Researcher: A phenylalanine on one of the target's strands sits in the middle of this site, with loops and a short helix nearby. The target is the molybdopterin synthase sulfur carrier subunit from a Planctomycetaceae bacterium, and the binder is a nanobody.

Target sequence: MTVTSTPQISVSVRLFAAARERAGAEVVTVQVPVNSRIADLRIVIGETVPSLKPLAAHLLFAIGTEYATDDAPLPASGEVVAFPPVSGG

Starting nanobody: QVQLVESGGGLVQAGGSLRLACIASGRTSSIYTMAWFRQAPGKEREFVAAITLSDGSTYYGESVKGRFTISRDNAKNTVYLQMNRLKPEDTAVYFCAASREPDYPVFIRQLYAFWGQGTQVTVSS

This is the structural model for those sequences.
């Protein structure tokens, strides 16, 4: 029986609004497998930061100045932004 | 109700400069952030720069950082965009935008409830 592991990379997630408040930090760092997508990051955030778990399914993500969908690859920079949906007026 | 009116656009040679202005009127006391976005034909609006009105913090899109400067004139409810070392790829309609939402990334278009009609900037090679 062969057990293999996937190399991990560090991702810095800058948090806004309720996500920042629940985490108690402006930035959290999480470890995800190399070649992960935003969908994988969403899961790992909820696992790594328990206070964010109820919110994780609703978080929106951005890379640079653009929204990132769940199928987007993580950026080479390892820097991502996360925030809950903007409240309607 | 907030109205935003841009001015200062035009035609300029590459390497030149322009200064855009955005005048806000109406119920402006609740505005937290003012920003500039731009839209080239066939593309989505791109974040250019933002300034938070409470503390004057400024933010820039990567493609304009070091060349553009956003500022505010509190006496006139006017926000400016100084654009230096202009390139043909800066050609776009430039929009002023305003938001009442204080704790979201300033580059997110959905943050901004109020928009001007835009001013054309054309940079010739």
């Amino acid at each position: 029986m062969t057990v293999t592991s996937t190399p991990q990379i560090s991702v810095s997630v800058r948090l806004f609004a309720a996500a920042r408040e629940r985490a108690g930090a402006e930035v959290v760092t999480v470890q995800v497998p190399v070649n992960s997508r935003i969908a994988d990051l969403r899961i790992v955030i909820g696992e790594t930061v328990p206070s964010l778990k109820p919110l994780a399914a609703h978080l929106l993500f951005a890379i640079g100045t653009e929204y990132a969908t769940d199928d987007a690859p993580l950026p080479a920079s390892g820097e991502v932004v996360a925030f809950p949906p903007v409240s309607g007026g | 109700q907030v109205q935003l009116v841009e001015s200062g656009g035009g035609l300029v040679q590459a390497g030149g400069s322009l200064r855009l202005a955005c005048i806000a009127s109406g119920r402006t006391s609740s505005i937290y952030t003012m920003a500039w976005f731009r839209q080239a034909p066939g593309k989505e609006r791109e974040f250019v720069a933002a300034i938070t009105l409470s503390d004057g913090s400024t933010y820039y899109g990567e493609s304009v950082k070091g060349r553009f400067t956003i500022s505010r004139d509190n006496a006139k409810n006017t926000v400016y965009l100084q654009m230096n070392r202009l390139k043909p790829e800066d050609t776009a309609v430039y929009f002023c935008a305003a938001s009442r939402e204080p704790d979201y990334p300033v580059f997110i278009r959905q943050l901004y409830a109020f928009w001007g009609q835009g001013t054309q900037v054309t940079v010739s090679s």

Numbering runs sequentially along each chain, with no antibody scheme. How do the two meet?

Modeller: All structures and effects on binding here are computed, not measured. That phenylalanine is the target's F83, and the binder reaches it with Y104, P105 and I108 of its CDR3 loop, which includes positions 101 to 110. Binder D103 meets the target's A17 and R20, while F107 and framework F47 touch target T65.

Researcher: F107 also rests against target A62. What does F107->M do?

Modeller: Predicted affinity is about unchanged, so the starting design remains the baseline. M107 keeps T65 but loses A62, and binder E101 picks up target V86. Those changes may roughly cancel.

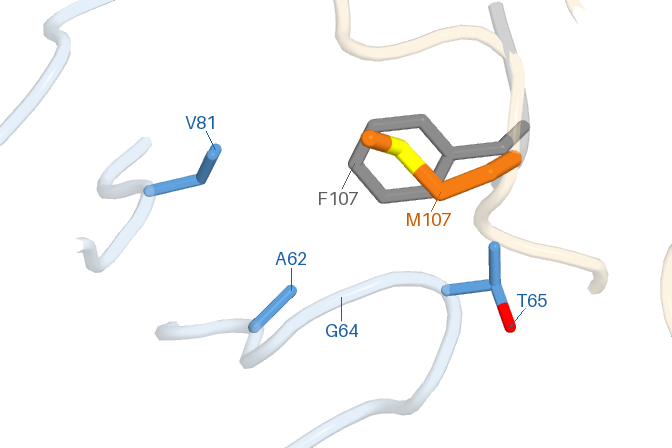
F107->M near target A62, G64, T65 and V81, with the old side chain gray, the new one orange and target residues blue. Dashes in these pictures mark polar contacts in a single prediction; a bond that most other predictions lack is treated as absent in the text.

Researcher: Binder P105 lies against the target's F16 and F83, and F107 against A62 and T65. What about P105->A/F107->V?

Modeller: The calculation strongly disfavors the pair and finds no reliable binding arrangement. Both side chains shrink, which could leave hydrophobic surface uncovered, but their effects can't be separated.

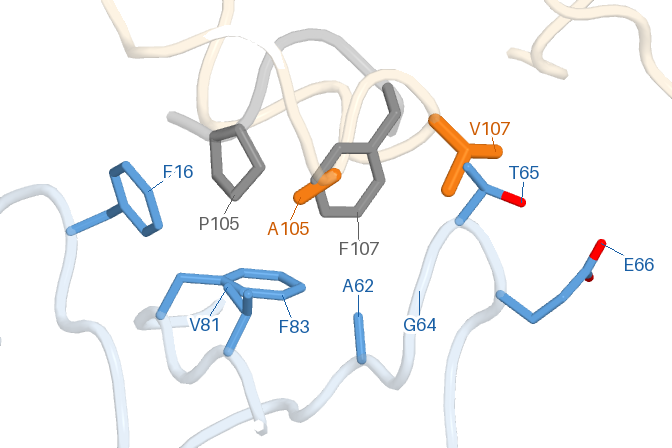
P105->A/F107->V with target residues including F16, A62, T65 and F83.

Researcher: And P105->T alone, at that contact with F16 and F83?

Modeller: The modelled interaction gets weaker, and the binder's placement becomes uncertain. Proline restrains the backbone and offers a nonpolar ring to the two phenylalanines. Threonine probably serves less well in both roles.

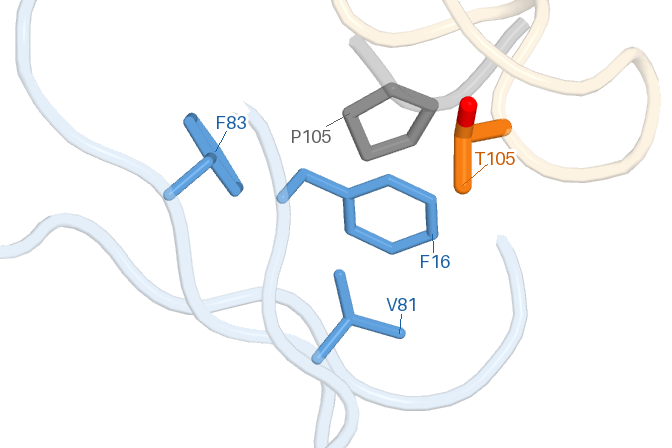
P105->T beside target F16, V81 and F83.

Researcher: Binder P102 has no consistent contact with the target. How does P102->L fare?

Modeller: Predicted affinity rises, and this variant becomes the baseline. L102 makes a backbone hydrogen bond to target R20. Binder D103 loses a hydrogen bond to the A17 backbone, but also its proximity to the like-charged target E21. Removing proline may let the loop settle more comfortably, since the leucine side chain shows no packing of its own.

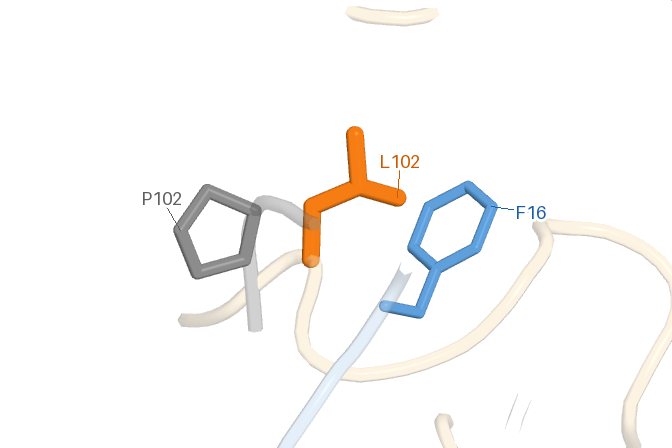
P102->L near target F16, with the old binder laid onto the new pose.

Researcher: Binder Y104 now touches the target's A17, F83 and V86. What happens with Y104->F?

Modeller: It is disfavored by the calculation. F104 only grazes target F16 and V86, and the binder shifts, losing the bond from L102 to R20 and the contacts of framework F47 and Y60 with target T65. The hydroxyl may help position the ring, although the baseline shows no steady hydrogen bond to confirm that.

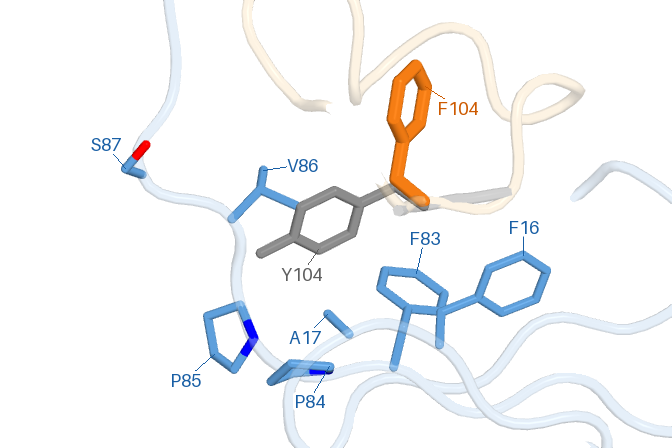
Y104->F among target residues including F16, A17, F83 and V86.

Researcher: In this baseline, binder F107 spans target A62, T65, Y67 and F83. What does F107->P give?

Modeller: A much weaker modelled interaction. P107 retains only T65, and the binder moves. Its R109 gains a salt bridge to target E66, but the hydrogen bonds from Y60 and L102 disappear. Proline is probably too short to cover this patch, and it may also bend the loop.

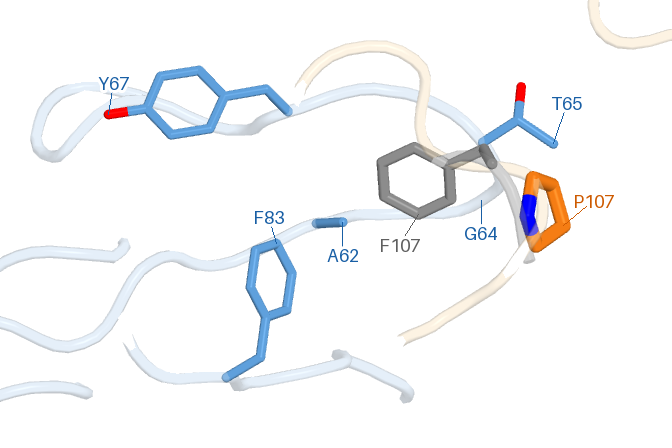
F107->P with target A62, G64, T65, Y67 and F83.

Researcher: Binder D103 has a backbone-to-backbone hydrogen bond with target A17 and a salt bridge with R20. What about D103->T?

Modeller: Predicted affinity falls. T103 keeps the backbone bond, but the salt bridge goes, as do the contacts of L102 with R20 and P105 with target V81. Threonine seems to give up the charge pairing without offering a replacement.

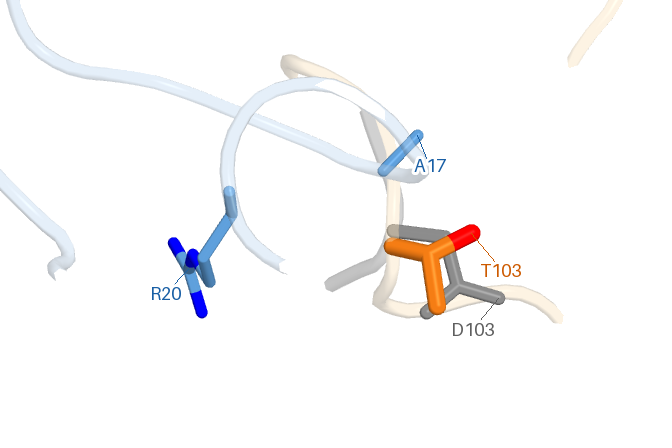
D103->T beside target A17 and R20.

Researcher: P105 currently nestles against target F16, V81 and F83. How does the calculation treat P105->M?

Modeller: It disfavors it heavily, and no trustworthy pose emerges. Methionine is hydrophobic too, so nonpolar character alone appears insufficient. The compact ring or the backbone restraint of proline probably matters.

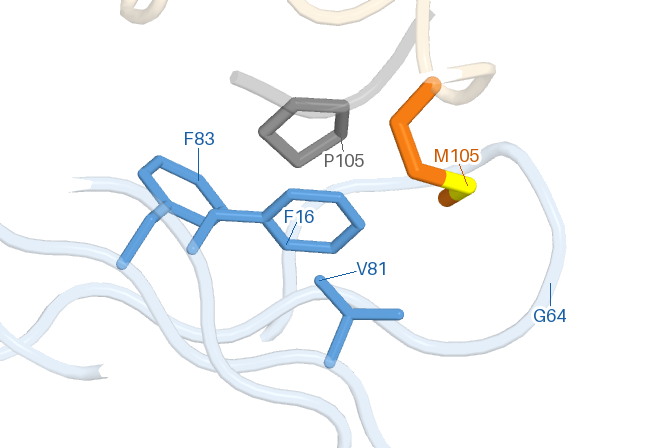
P105->M with target F16, G64, V81 and F83.

Researcher: What follows from Y104->S, where the tyrosine meets target A17, F83 and V86?

Modeller: Predicted affinity drops sharply. S104 hardly reaches target F16 and V86, and binder L102 and D103 lose their backbone bonds to R20 and A17. Serine has a hydroxyl but lacks the ring's bulk, which may support the neighboring stretch of loop.

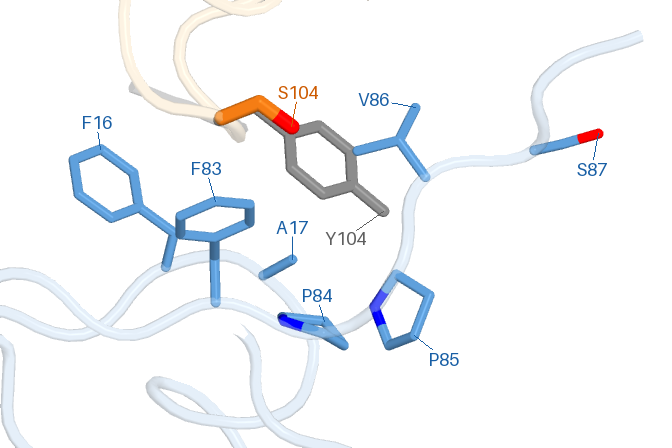
Y104->S near target residues including F16, A17, F83 and V86.

Researcher: And Y104->R, replacing those same tyrosine contacts?

Modeller: The modelled interaction gets far weaker. R104 lies along target F83 and P84 and hydrogen-bonds to the P85 backbone, but the binder shifts and its F47 and Y60 leave T65. A long, charged side chain seems to find its own contacts at the expense of the wider fit.

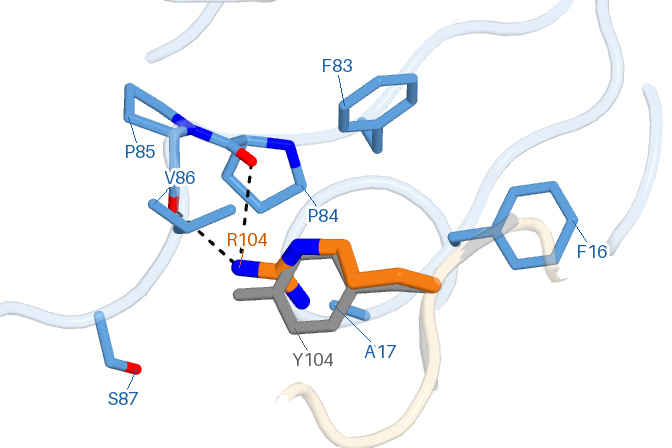
Y104->R with target residues including F83, P84, P85 and V86.

Researcher: What does D103->Y do, given the aspartate's backbone bond to A17 and salt bridge to R20?

Modeller: The modelled interaction gets stronger, making this the baseline. Y103 keeps the backbone bond, rests against target A17 and E21, and hydrogen-bonds to E21. Framework E62 of the binder also gains a backbone hydrogen bond to target E66. The salt bridge is evidently dispensable, probably because tyrosine replaces it with packing and a polar contact at the helix, which threonine does not.

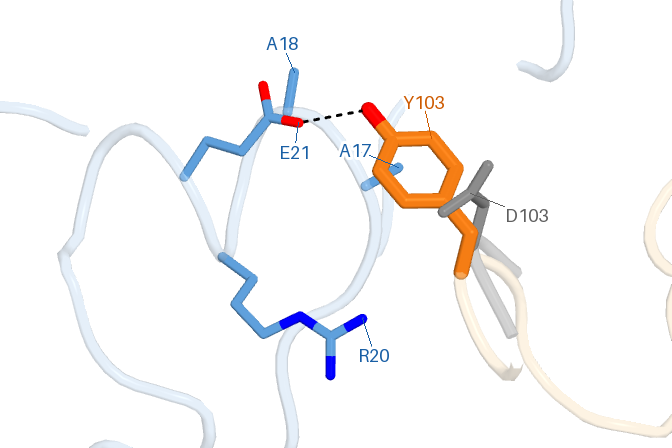
D103->Y beside target A17, A18, R20 and E21.

Researcher: Y104 now contacts target A17 and V86, while P105 meets F16, V81 and F83. What about Y104->F/P105->G?

Modeller: Predicted affinity falls steeply, with no dependable pose. Glycine removes both a ring and its restraint, but Y104->F alone is disfavored in an earlier baseline, so either substitution or both could be responsible.

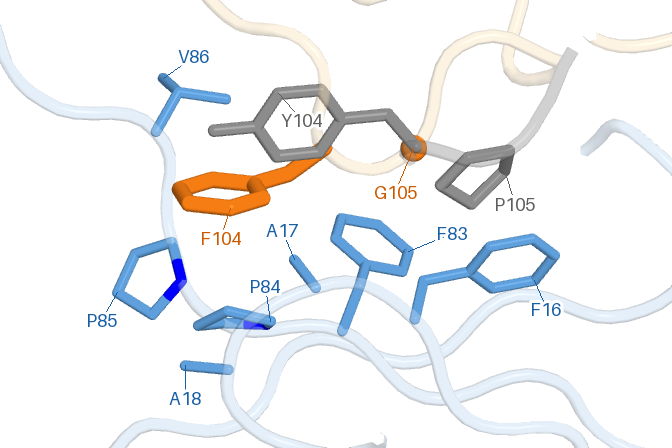
Y104->F/P105->G with target residues including F16, A17, F83 and V86.

Researcher: How does F107->L fare, where the ring covers target A62, T65, Y67 and F83?

Modeller: The calculation strongly disfavors it and cannot place the binder with confidence. Leucine is hydrophobic, but its branched shape may be a poor substitute for a flat ring here.

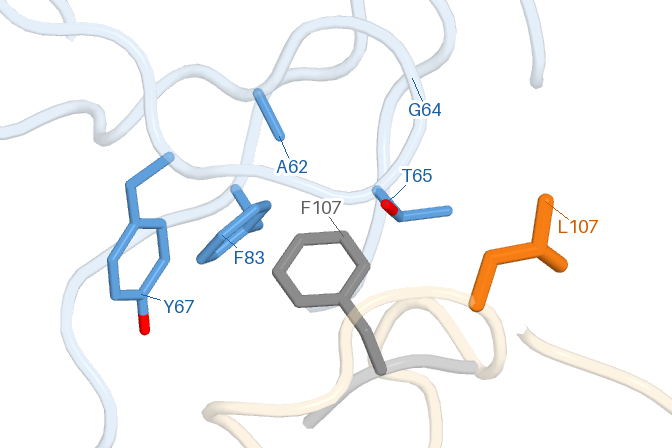
F107->L near target A62, G64, T65, Y67 and F83.

Researcher: Binder I108 touches target F83, and binder Q110 touches V86. What comes of I108->V/Q110->E?

Modeller: The pair is favored by the calculation and carries forward as the baseline. V108 still touches F83, and E110 still touches V86. One side chain is trimmed and the other gains a negative charge, but the unchanged contacts don't explain the gain, and neither substitution can take the credit alone.

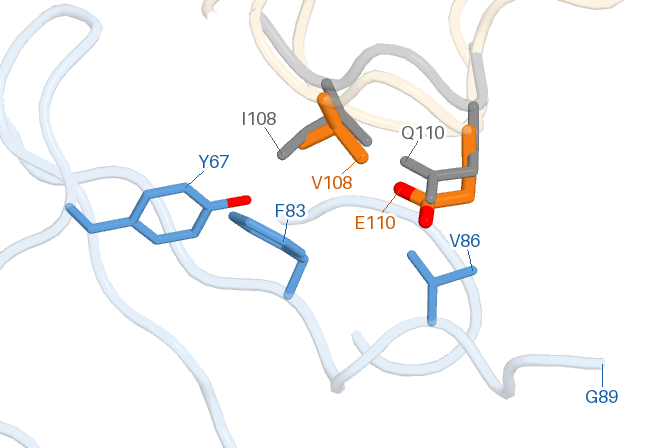
I108->V/Q110->E with target Y67, F83, V86 and G89.

Researcher: What does F107->M do in this baseline, with the phenylalanine against target A62, T65, Y67 and F83?

Modeller: Here the modelled interaction gets much weaker. The binder adopts a different pose, with M107 touching target T65 and E66 and making a backbone-to-backbone bond with T65. The same substitution is neutral in the starting design, where F107 reaches only A62 and T65. With its broader contacts, the ring may have become harder to replace.

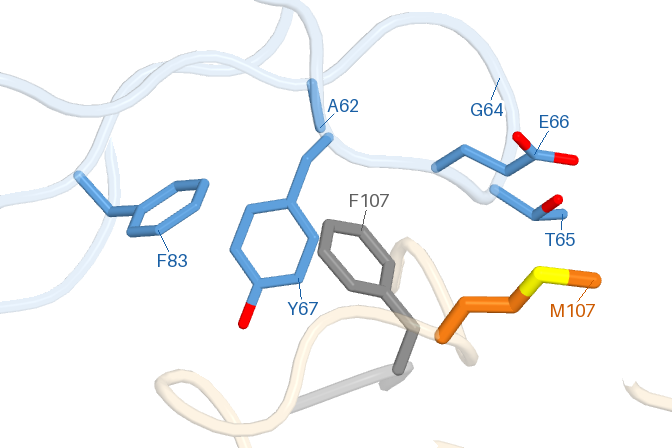
F107->M with target residues including A62, T65, E66, Y67 and F83.

Researcher: And Y104->L, at the tyrosine's contact with target A17 and V86?

Modeller: There is a large fall in predicted affinity. L104 makes no lasting contact, and the binder shifts. Its E101 gains a salt bridge with target R20, but framework F47, Y60 and E62 lose their hold on T65 and E66. Leucine probably lacks the reach and shape that keep the loop seated.

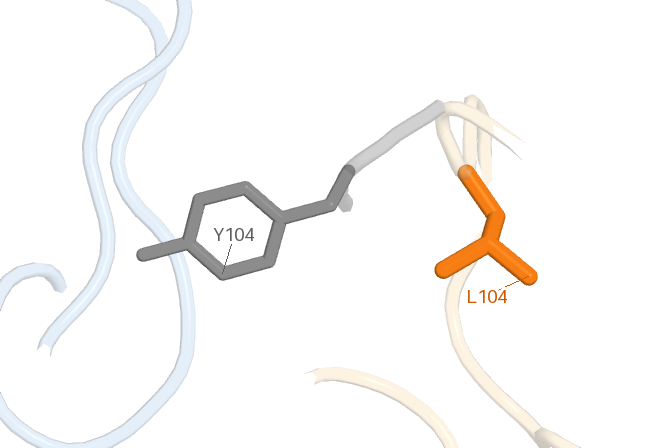
Y104->L, with the old binder laid onto the new pose and no target residue close enough to be drawn.

Researcher: What about F107->W, on the patch formed by target A62, T65, Y67 and F83?

Modeller: It is heavily disfavored by the calculation, and the pose is left unresolved. Aromatic character alone doesn't seem enough, and tryptophan's double ring may be too large for the space.

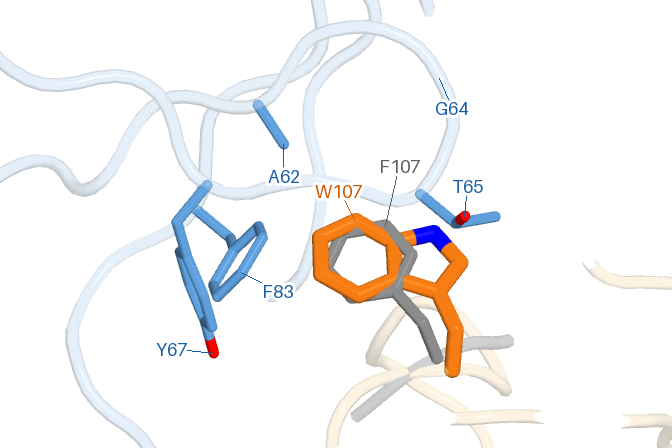
F107->W beside target A62, G64, T65, Y67 and F83.

Researcher: How does P105->Q affect the proline's contact with target F16, V81 and F83?

Modeller: The modelled interaction weakens greatly, and no credible arrangement is found. Glutamine would bring a flexible, polar side chain to a nonpolar patch. The result fits the inference that this position needs proline's shape or stiffness.

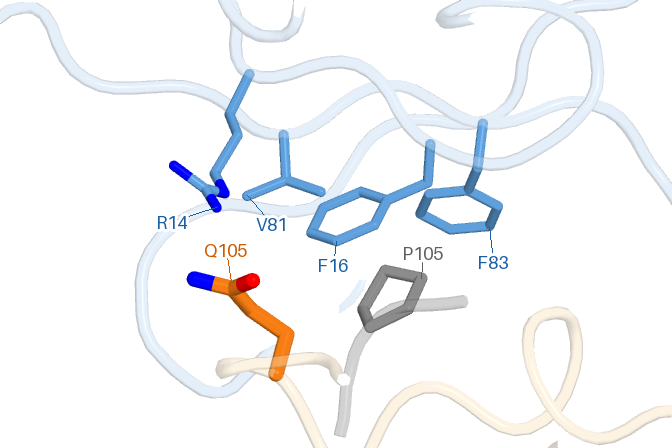
P105->Q with target R14, F16, V81 and F83.

Researcher: Binder Y103 touches and hydrogen-bonds to target A17 and E21, while F107 covers A62, T65, Y67 and F83. What does Y103->D/F107->D give?

Modeller: Predicted affinity is far lower, and the binder has no well-defined placement. The variant undoes the favored tyrosine and puts a charge on a largely nonpolar patch. Both could contribute, and their shares are unknown.

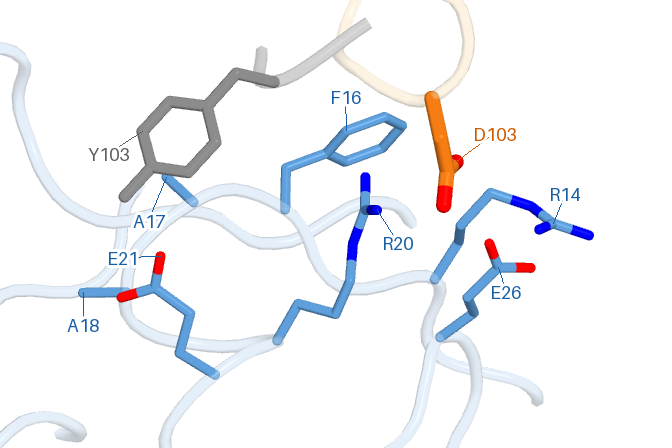
The Y103->D substitution near target residues including A17, R20 and E21, with the variant laid onto the earlier design's pose.

Researcher: Which design comes out best overall?

Modeller: The one carrying P102->L/D103->Y/I108->V/Q110->E. Its modelled interaction is far stronger than the starting design's, and its interface is predicted with confidence.

Final nanobody: QVQLVESGGGLVQAGGSLRLACIASGRTSSIYTMAWFRQAPGKEREFVAAITLSDGSTYYGESVKGRFTISRDNAKNTVYLQMNRLKPEDTAVYFCAASRELYYPVFVRELYAFWGQGTQVTVSS

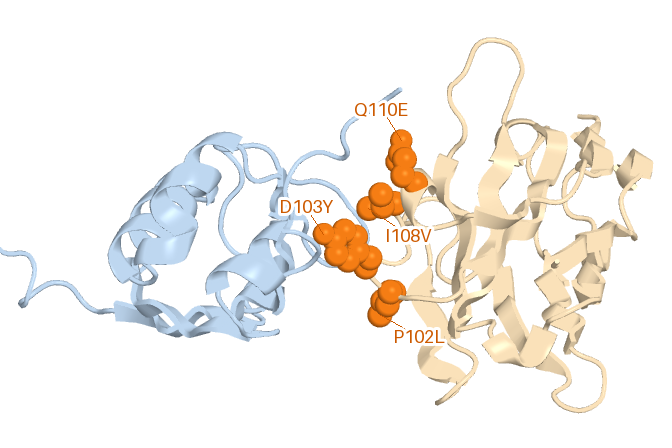
The whole final complex, with the target pale blue, the binder pale orange and side chains that differ from the start as orange spheres.

Researcher: So what does this target want from a binder?

Modeller: The predictions favor closely fitted rings over the surface around target F83. On the binder, that means proline at 105 against F16, V81 and F83, phenylalanine at 107 across A62, T65, Y67 and F83, and tyrosine at 104 between A17 and V86.

At the target's helix, they favor tyrosine at 103, which keeps the backbone bond to A17 and engages E21, with leucine rather than proline at 102. Valine at 108 and glutamate at 110 are favored as a pair, against F83 and V86. Binder framework residues F47, Y60 and E62 hold the target's T65 and E66 at the other edge.

The predictions argue against replacing the rings at 104, 105 and 107, even with similar or equally hydrophobic side chains, and against a small polar residue such as threonine at 103. They also disfavor variants that gain a salt bridge or hydrogen bond while pulling the framework away from target T65.